The target was an actinoporin from Pocillopora.

Target sequence: MDPVIPADQLGPKVLEEVFKSMSPTNRGIAIGIANETSHQWNAMNAYFYSGSPGPNVLPEFVKSQEAILYTATKPTGLPRGSVGVITFFIPDDNMTVAVMFSVPFDRNLFENWWDAKVYRNKTEADYNVWSFMYYNHNPFRGDDGWHEKQISEGYRVKGIMTSTGQCKLQLKIWKPESLQTEITA

Starting minibinder: MYEFRRRQAREHGLDPDFLAVLAHGGPFRLPDGRVVEIDPSSPEARALARRINRELDADPEYRAARRANRQ

Predicted structure:
Amino acid sequence: MDPVIPADQLGPKVLEEVFKSMSPTNRGIAIGIANETSHQWNAMNAYFYSGSPGPNVLPEFVKSQEAILYTATKPTGLPRGSVGVITFFIPDDNMTVAVMFSVPFDRNLFENWWDAKVYRNKTEADYNVWSFMYYNHNPFRGDDGWHEKQISEGYRVKGIMTSTGQCKLQLKIWKPESLQTEITA
Amino acid sequence: MYEFRRRQAREHGLDPDFLAVLAHGGPFRLPDGRVVEIDPSSPEARALARRINRELDADPEYRAARRANRQ
């Protein structure tokens, strides 16, 4: 499936189609990330605590007001989850956007989690980035509900993650302009 | 929240990142240096995860942190 679409076309129907493009899996995820900043994001890398990418991999870049469609799944034939971090560099701001997802194997004692964080400078996804976001950055539960928070460097994130092992995560990231600055200018 | 889980793992003599292994499976280094594959569906892994969750839920400090962090 096309890995980049207009951001205003991102939604549950397209994520369901993207998910279904994967080989059948009971621990996998389709991720839609809307770049609602004013700058292009250049993909950097993906780190997997568990699993691997599906048929939709990181594109080279995503423009302002476009969305990436990404897929990931558990290791074939193993009792493992689908867990990792993907990163994008914003050259114009010298910032790195990191998105963490966690779809655990054990569905009874553990839940889905997701998070977003912005780092200063190029920051590749690795074990340390994943571990910090998973354990220390107050991730959101994948509870079929919308969540929103201020993240570092003046960015905001809003998203929704489903609660099952056949997971869909939709989110957007933007950098709000100050209404006070606009009024006084 | 995750500092409580890391602390609880240490109280059981386990790697602080053991929670991720219970949730997602994968290789785990034992204190004696051996590396084993943890099956999160095994009765032993489930029992340990339930025990850790019960101990956390009984901890007043953890419960207060959960309340402050909920939606």
């Amino acid at each position: 499936m096309d890995p980049v679409i207009p951001a205003d076309q991102l939604g549950p129907k397209v994520l369901e189609e993207v998910f279904k493009s994967m080989s059948p899996t009971n621990r996998g995820i389709a991720i839609g990330i809307a770049n609602e900043t004013s700058h292009q994001w250049n993909a950097m890398n993906a780190y997997f605590y568990s699993g691997s990418p599906g048929p939709n991999v990181l594109p080279e870049f995503v423009k302002s007001q476009e969305a990436i469609l990404y897929t990931a799944t558990k290791p074939t034939g193993l009792p493992r989850g689908s867990v990792g971090v993907i990163t994008f560099f914003i050259p114009d701001d010298n910032m790195t956007v990191a998105v963490m997802f966690s779809v655990p194997f054990d569905r009874n004692l553990f839940e889905n989690w997701w998070d977003a964080k912005v780092y200063r400078n190029k920051t590749e996804a690795d074990y340390n980035v994943w571990s910090f976001m998973y354990y220390n950055h107050n991730p959101f539960r994948g509870d079929d509900g919308w969540h929103e928070k201020q993240i570092s460097e003046g960015y905001r994130v809003k998203g929704i993650m489903t609660s099952t092992g056949q997971c869909k995560l939709q989110l957007k990231i933007w950098k709000p302009e100050s209404l006070q600055t606009e009024i006084t200018a | 929240m995750y500092e409580f889980r890391r602390r609880q793992a240490r109280e059981h003599g386990l790697d602080p990142d053991f929670l991720a292994v219970l949730a997602h499976g994968g290789p785990f280094r034992l204190p004696d240096g051996r590396v084993v594959e943890i099956d999160p569906s095994s009765p032993e892994a489930r029992a340990l995860a339930r025990r850790i969750n019960r101990e956390l839920d009984a901890d007043p400090e953890y419960r207060a942190a959960r309340r402050a962090n909920r939606q």

Every structure and binding outcome described here came from computation rather than experiment.

## Mutant 1: D17E

Binder D17, in helix 2, hydrogen-bonded to target Y127 and Y135. Lengthening it to glutamate was expected to hurt, and the starting design was retained. The mutant could not be placed reliably on the target; the extra methylene may have pushed the carboxylate beyond its partner.

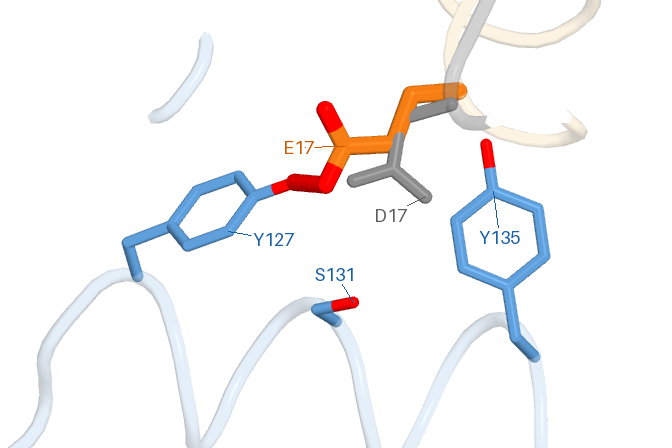
D17E near target Y127, S131 and Y135, with the old side chain gray, the new one orange and target residues blue. Only one of the repeated predictions is pictured each time, with dashes for its possible hydrogen bonds; a bond that most other predictions lack is treated as absent in the text.

## Mutant 2: Y2P

At the start of helix 1, binder Y2 lay against target Y134, Y135 and P139. Proline came out far ahead in the prediction and was carried forward. It kept those partners and added target W113, while binder R5 gained a salt bridge to target E111. The compact ring probably fitted well among the aromatics, and proline also suits a helix's first turn.

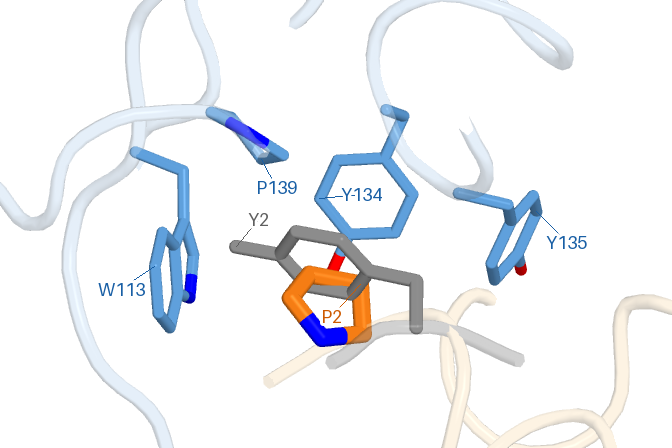
Y2P among target W113, Y134, Y135 and P139, with the old binder overlaid on the new pose.

## Mutant 3: R6L, N53D, R66K

Binder R6 hydrogen-bonded to target N136, binder N53 to the backbone of target L109, and binder R66 sat near the similarly charged target R141. The combination fell behind the best design so far in the prediction. L6 and D53 touched target Y135 and L109 respectively, but without the hydrogen bonds, a plausible cost.

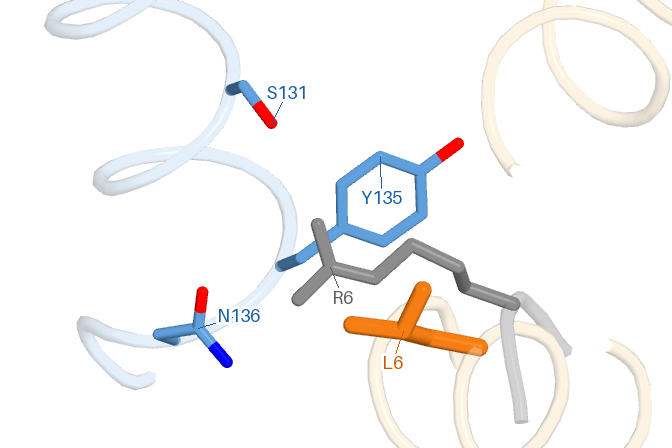
R6L beside target S131, Y135 and N136.

## Mutant 4: P2M

Methionine replaced binder P2, which nestled among target W113, Y134, Y135 and P139. This edit was expected to hurt badly. No dependable binding arrangement emerged, suggesting that a flexible hydrophobic chain could not stand in for the rigid ring.

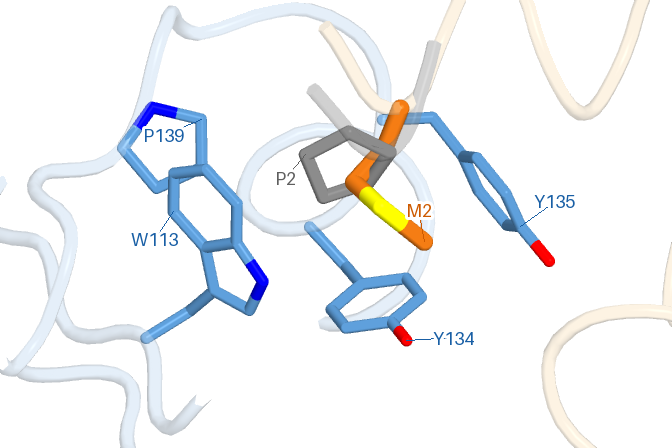
P2M with target W113, Y134, Y135 and P139.

## Mutant 5: E3M, D17E, E37D

Binder D17 hydrogen-bonded to target Y127, while E3 and E37 only grazed target Y135 and R80, respectively. The prediction put this mutant far behind and left its placement uncertain. D17E had been unfavorable alone and may have contributed, although the other edits were not isolated.

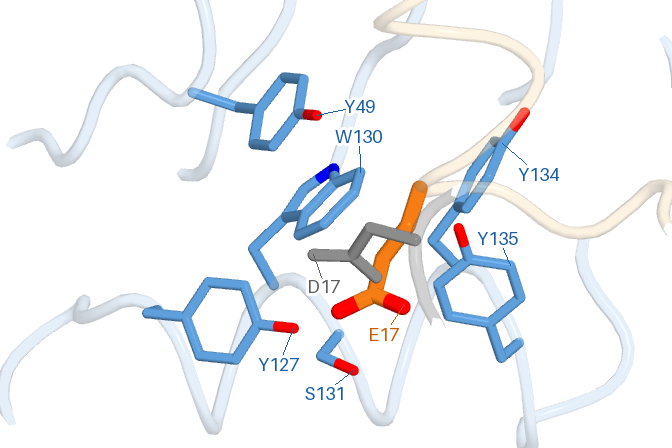
D17E overlaid on the earlier pose, near target Y49, Y127, W130 and Y135.

## Mutant 6: P2V, A20W, R70V

Binder P2 occupied the aromatic patch around target W113, binder A20 rested on target Y49, and binder R70 lay near target R141. Together, the edits were expected to hurt greatly. The modelled complex was unreliable; loss of the proline ring and crowding by tryptophan were both possible causes.

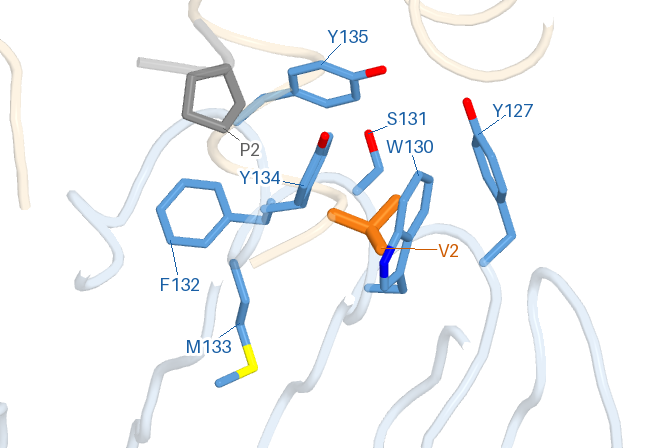
P2V overlaid on the earlier pose, with target residues including W130, Y134 and Y135.

## Mutant 7: R46F

In helix 3, binder R46 brushed target D106 and L109. Phenylalanine came out behind in the prediction. Its contact was equally marginal, so the cost may have been indirect: binder R5, R6 and H24 lost their polar links to target E111, N136 and S102, respectively.

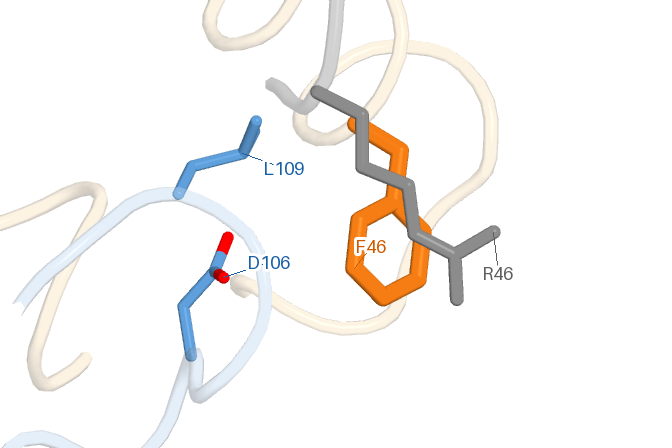
R46F next to target D106 and L109.

## Mutant 8: E3P, R6A, N69L

Binder R6 leaned on target Y135 and hydrogen-bonded to target N136; binder E3 and N69 skimmed target Y135 and R141. The mutant finished far behind in the prediction, with no trustworthy placement. Truncating R6 could have removed useful contacts, and consecutive prolines might have distorted helix 1.

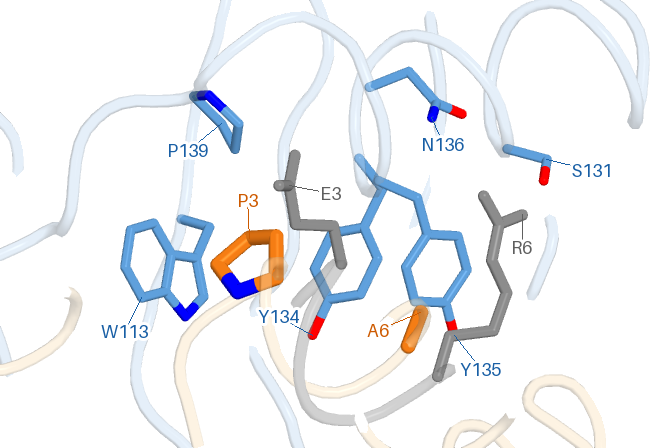
E3P and R6A near target S131, Y135 and N136.

## Mutant 9: E3K, R5Y, Q8R

In helix 1, binder R5 touched target F110 and formed a salt bridge with target E111. Binder E3 grazed target Y135, and Q8 had no lasting contact. These edits were expected to help, and all joined the best design so far. Y5 lay against target F110 and Y134, while binder R66 took over the salt bridge. Aromatic packing was a likely contributor, though R5Y was never tested alone.

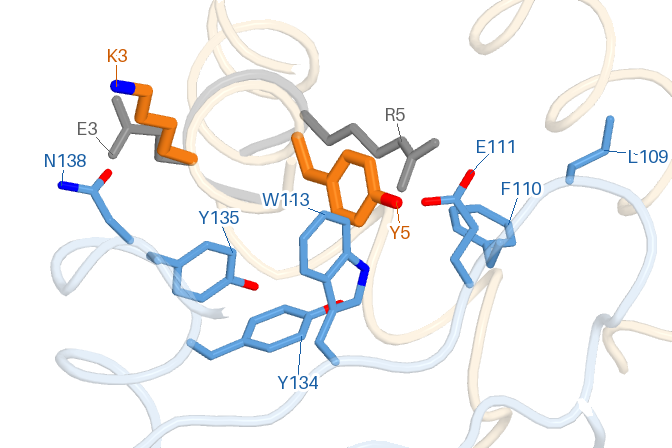
R5Y and E3K with target F110, E111, Y134, Y135 and N138.

## Mutant 10: A23M

Binder A23, in helix 2, touched target F110 and made main-chain hydrogen bonds with target F105 and D106. With methionine, the design came out behind in the prediction. The longer chain reached target P104 and Y134, but the D106 bond disappeared, as did that between binder H24 and target S102. Added bulk apparently disturbed a close backbone fit.

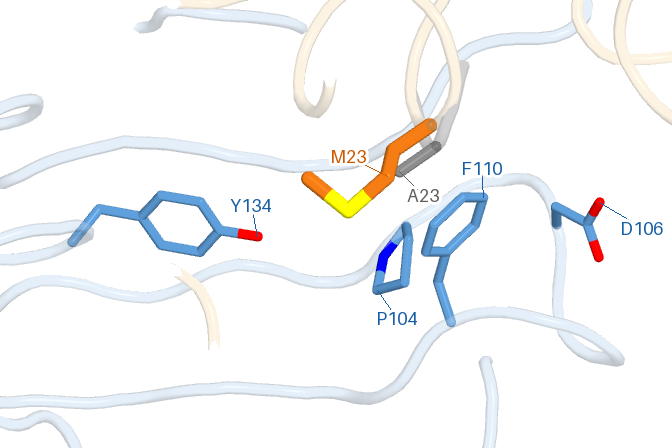
A23M among target P104, D106, F110 and Y134.

## Mutant 11: H24L, A49I, R70S

Binder H24 sat among target Y49, V83 and P104, hydrogen-bonding to target S102. Binder A49 touched target L109, and R70 neighbored target R141. This set was expected to hurt. L24 reached additional target aromatics, F110 and W130, but lost the S102 bond, while I49 added target D106 and S70 hydrogen-bonded to target R141. The site may need histidine's polarity, although the edits could not be separated.

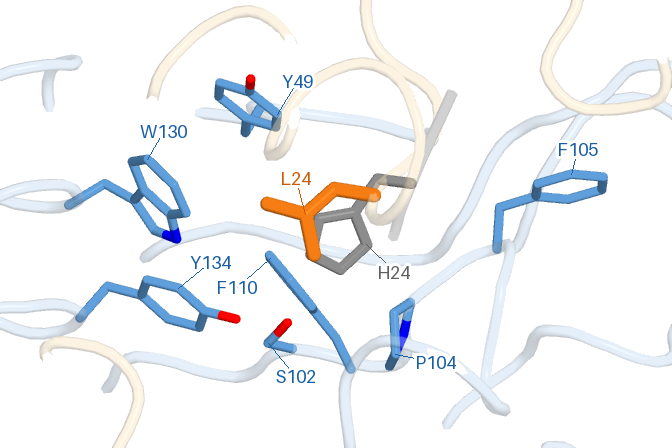
H24L with target Y49, S102, P104, F110 and W130.

## Mutant 12: D57E

Binder D57, in helix 3, made no persistent contact with the target. Glutamate came out ahead in the prediction and was kept. It made no persistent contact either, and binder R6 switched its hydrogen bond from target S131 to Y127. The contacts did not clearly explain the gain; glutamate's greater helix propensity was one possibility.

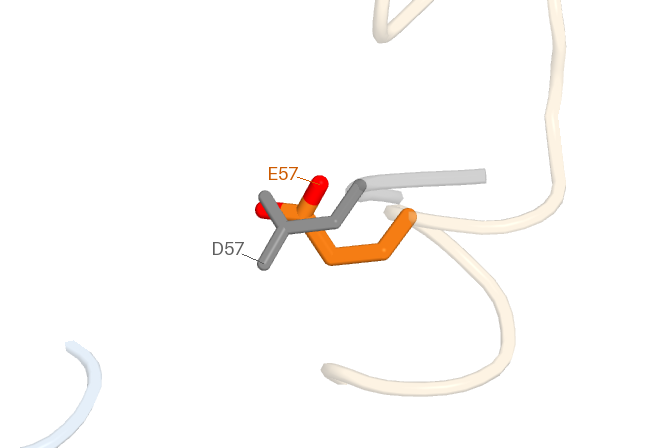
D57E, with no target residue near enough to draw.

## Mutant 13: P2F

Binder P2, lying against target W113, Y134 and Y135, became phenylalanine. The prediction placed this mutant far behind the best design so far. F2 touched the same residues, but binder Y5 lost contact with target Y134. As with the original tyrosine, an aromatic ring seemed less suitable than compact, constrained proline.

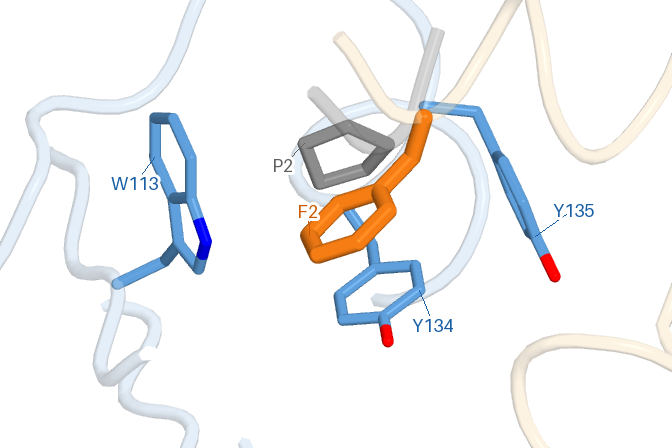
P2F against target W113, Y134 and Y135.

## Mutant 14: A23W, R66E, N69D

Binder A23 paired its backbone with target F105 and D106, binder R66 formed a salt bridge with target E111, and binder N69 lightly touched the area around target R141. The edits were expected to hurt severely, and no convincing complex formed. Tryptophan may have obstructed the backbone pairing, as methionine seemed to, while E66 could have repelled target E111.

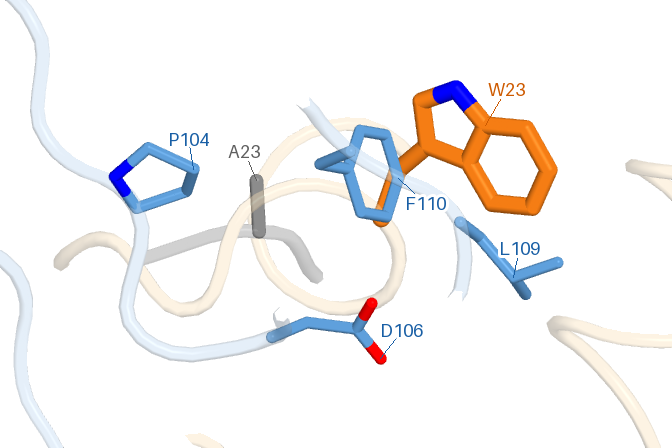
A23W overlaid on the earlier pose, beside target P104, D106, L109 and F110.

## Mutant 15: L19P, F28V, N69E

Binder L19 rested on target F110, binder F28 in strand 1 had no stable target contact, and N69 in helix 4 skirted target R141. This mutant came out ahead in the prediction and became the best design so far. E69 formed a salt bridge with R141, P19 made only glancing contact, and V28 remained off the interface. The charge pair plausibly contributed, as might a new hydrogen bond from binder K3 to target N138, but no edit was isolated.

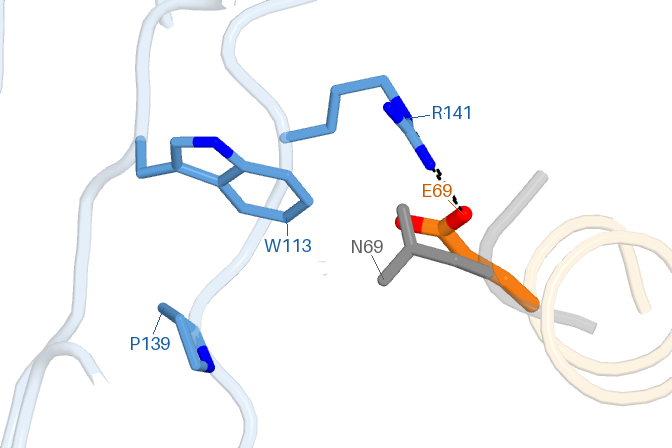
N69E near target W113, P139 and R141.

## Mutant 16: R50V

Binder R50, in helix 3, leaned on target L109. Valine came out about level in the prediction, so arginine stayed. V50 preserved the contact, suggesting that nonpolar packing mattered more here than charge.

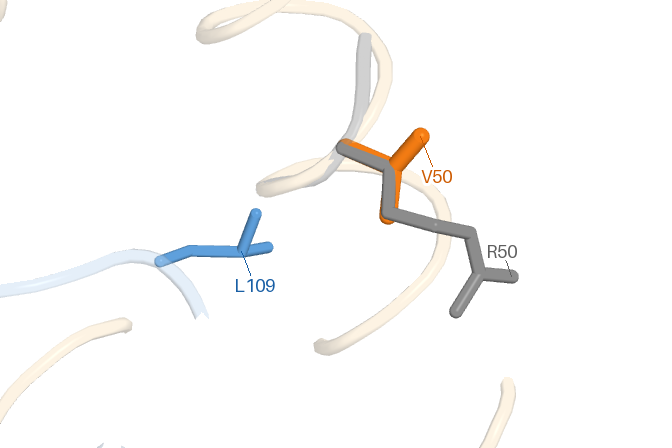
R50V beside target L109.

## Mutant 17: P2S, K3A, E69H

Binder P2 sat in the target's aromatic patch, K3 hydrogen-bonded to target N138, and E69 paired with target R141. Replacing them together was expected to hurt greatly. S2 gained a hydrogen bond to the backbone of target Y134 but lost target P139, and both the N138 bond and the salt bridge vanished. Any of these losses could have contributed.

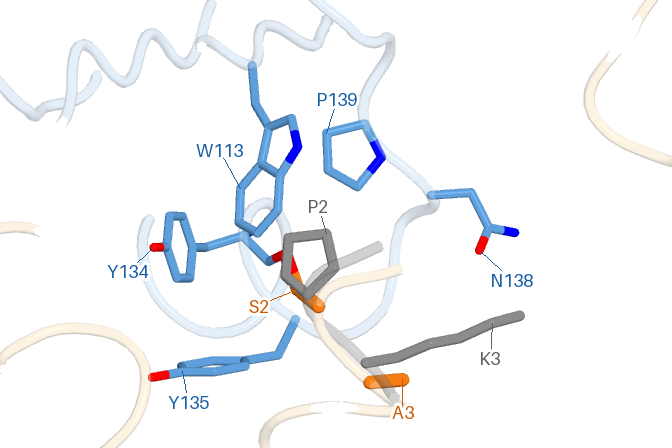
P2S and K3A with target W113, Y134, Y135, N138 and P139.

## Mutant 18: G25I

In the loop after helix 2, the backbone of binder G25 hydrogen-bonded to target R80. Isoleucine came out far behind in the prediction, and the binder's position became uncertain. The turn may require backbone angles, or a close approach, that a branched side chain cannot accommodate.

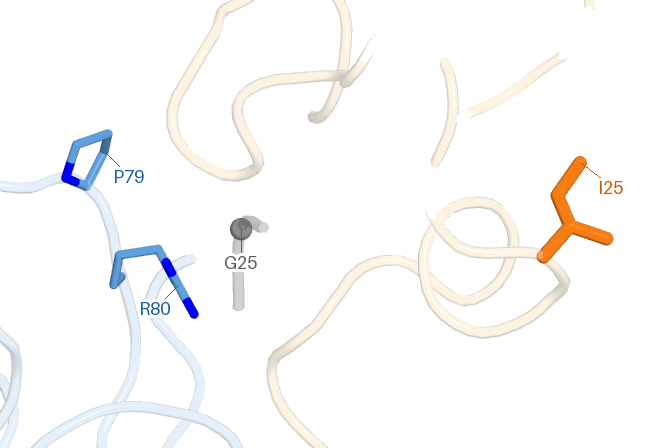
G25I overlaid on the earlier pose, near target P79 and R80.

## Final design and target preferences

The overall best was mutant 15, which carried Y2P, E3K, R5Y, Q8R, L19P, F28V, D57E and N69E. It came out far ahead of the start in the prediction, with a confidently modelled interface.

Final sequence: MPKFYRRRAREHGLDPDFPAVLAHGGPVRLPDGRVVEIDPSSPEARALARRINRELEADPEYRAARRAERQ

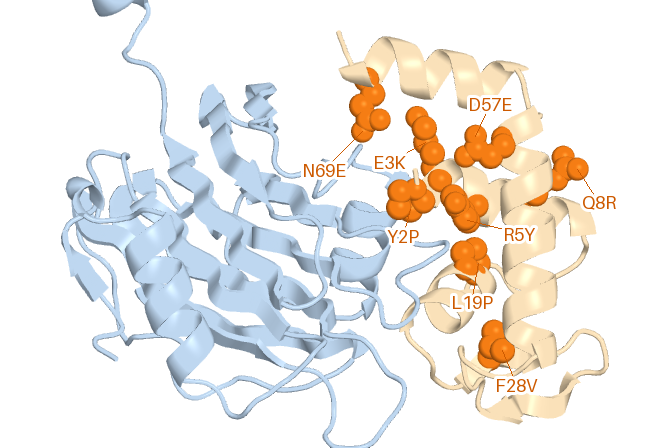
The final complex, with the target pale blue, the binder pale orange and side chains that differ from the start as orange spheres.

The predictions favored proline at binder position 2, against target W113, Y134, Y135 and P139; tyrosine, phenylalanine and methionine all did far worse. In and just after helix 2, they favored a short acid at 17 for target Y127, alanine at 23 for backbone pairing with target F105 and D106, and glycine at 25 beside target R80.

Evidence from combined edits was less direct. It pointed to histidine at binder position 24 for target S102, an aromatic at 5 against target F110, hydrogen-bond donors at 3 and 6, and glutamate at 69 opposite target R141. Position 50 accepted arginine or valine against target L109.

The predictions argued against enlarging binder positions 2, 17, 23 and 25, and against giving up hydrogen bonds for extra hydrophobic contact, even on this aromatic-rich surface.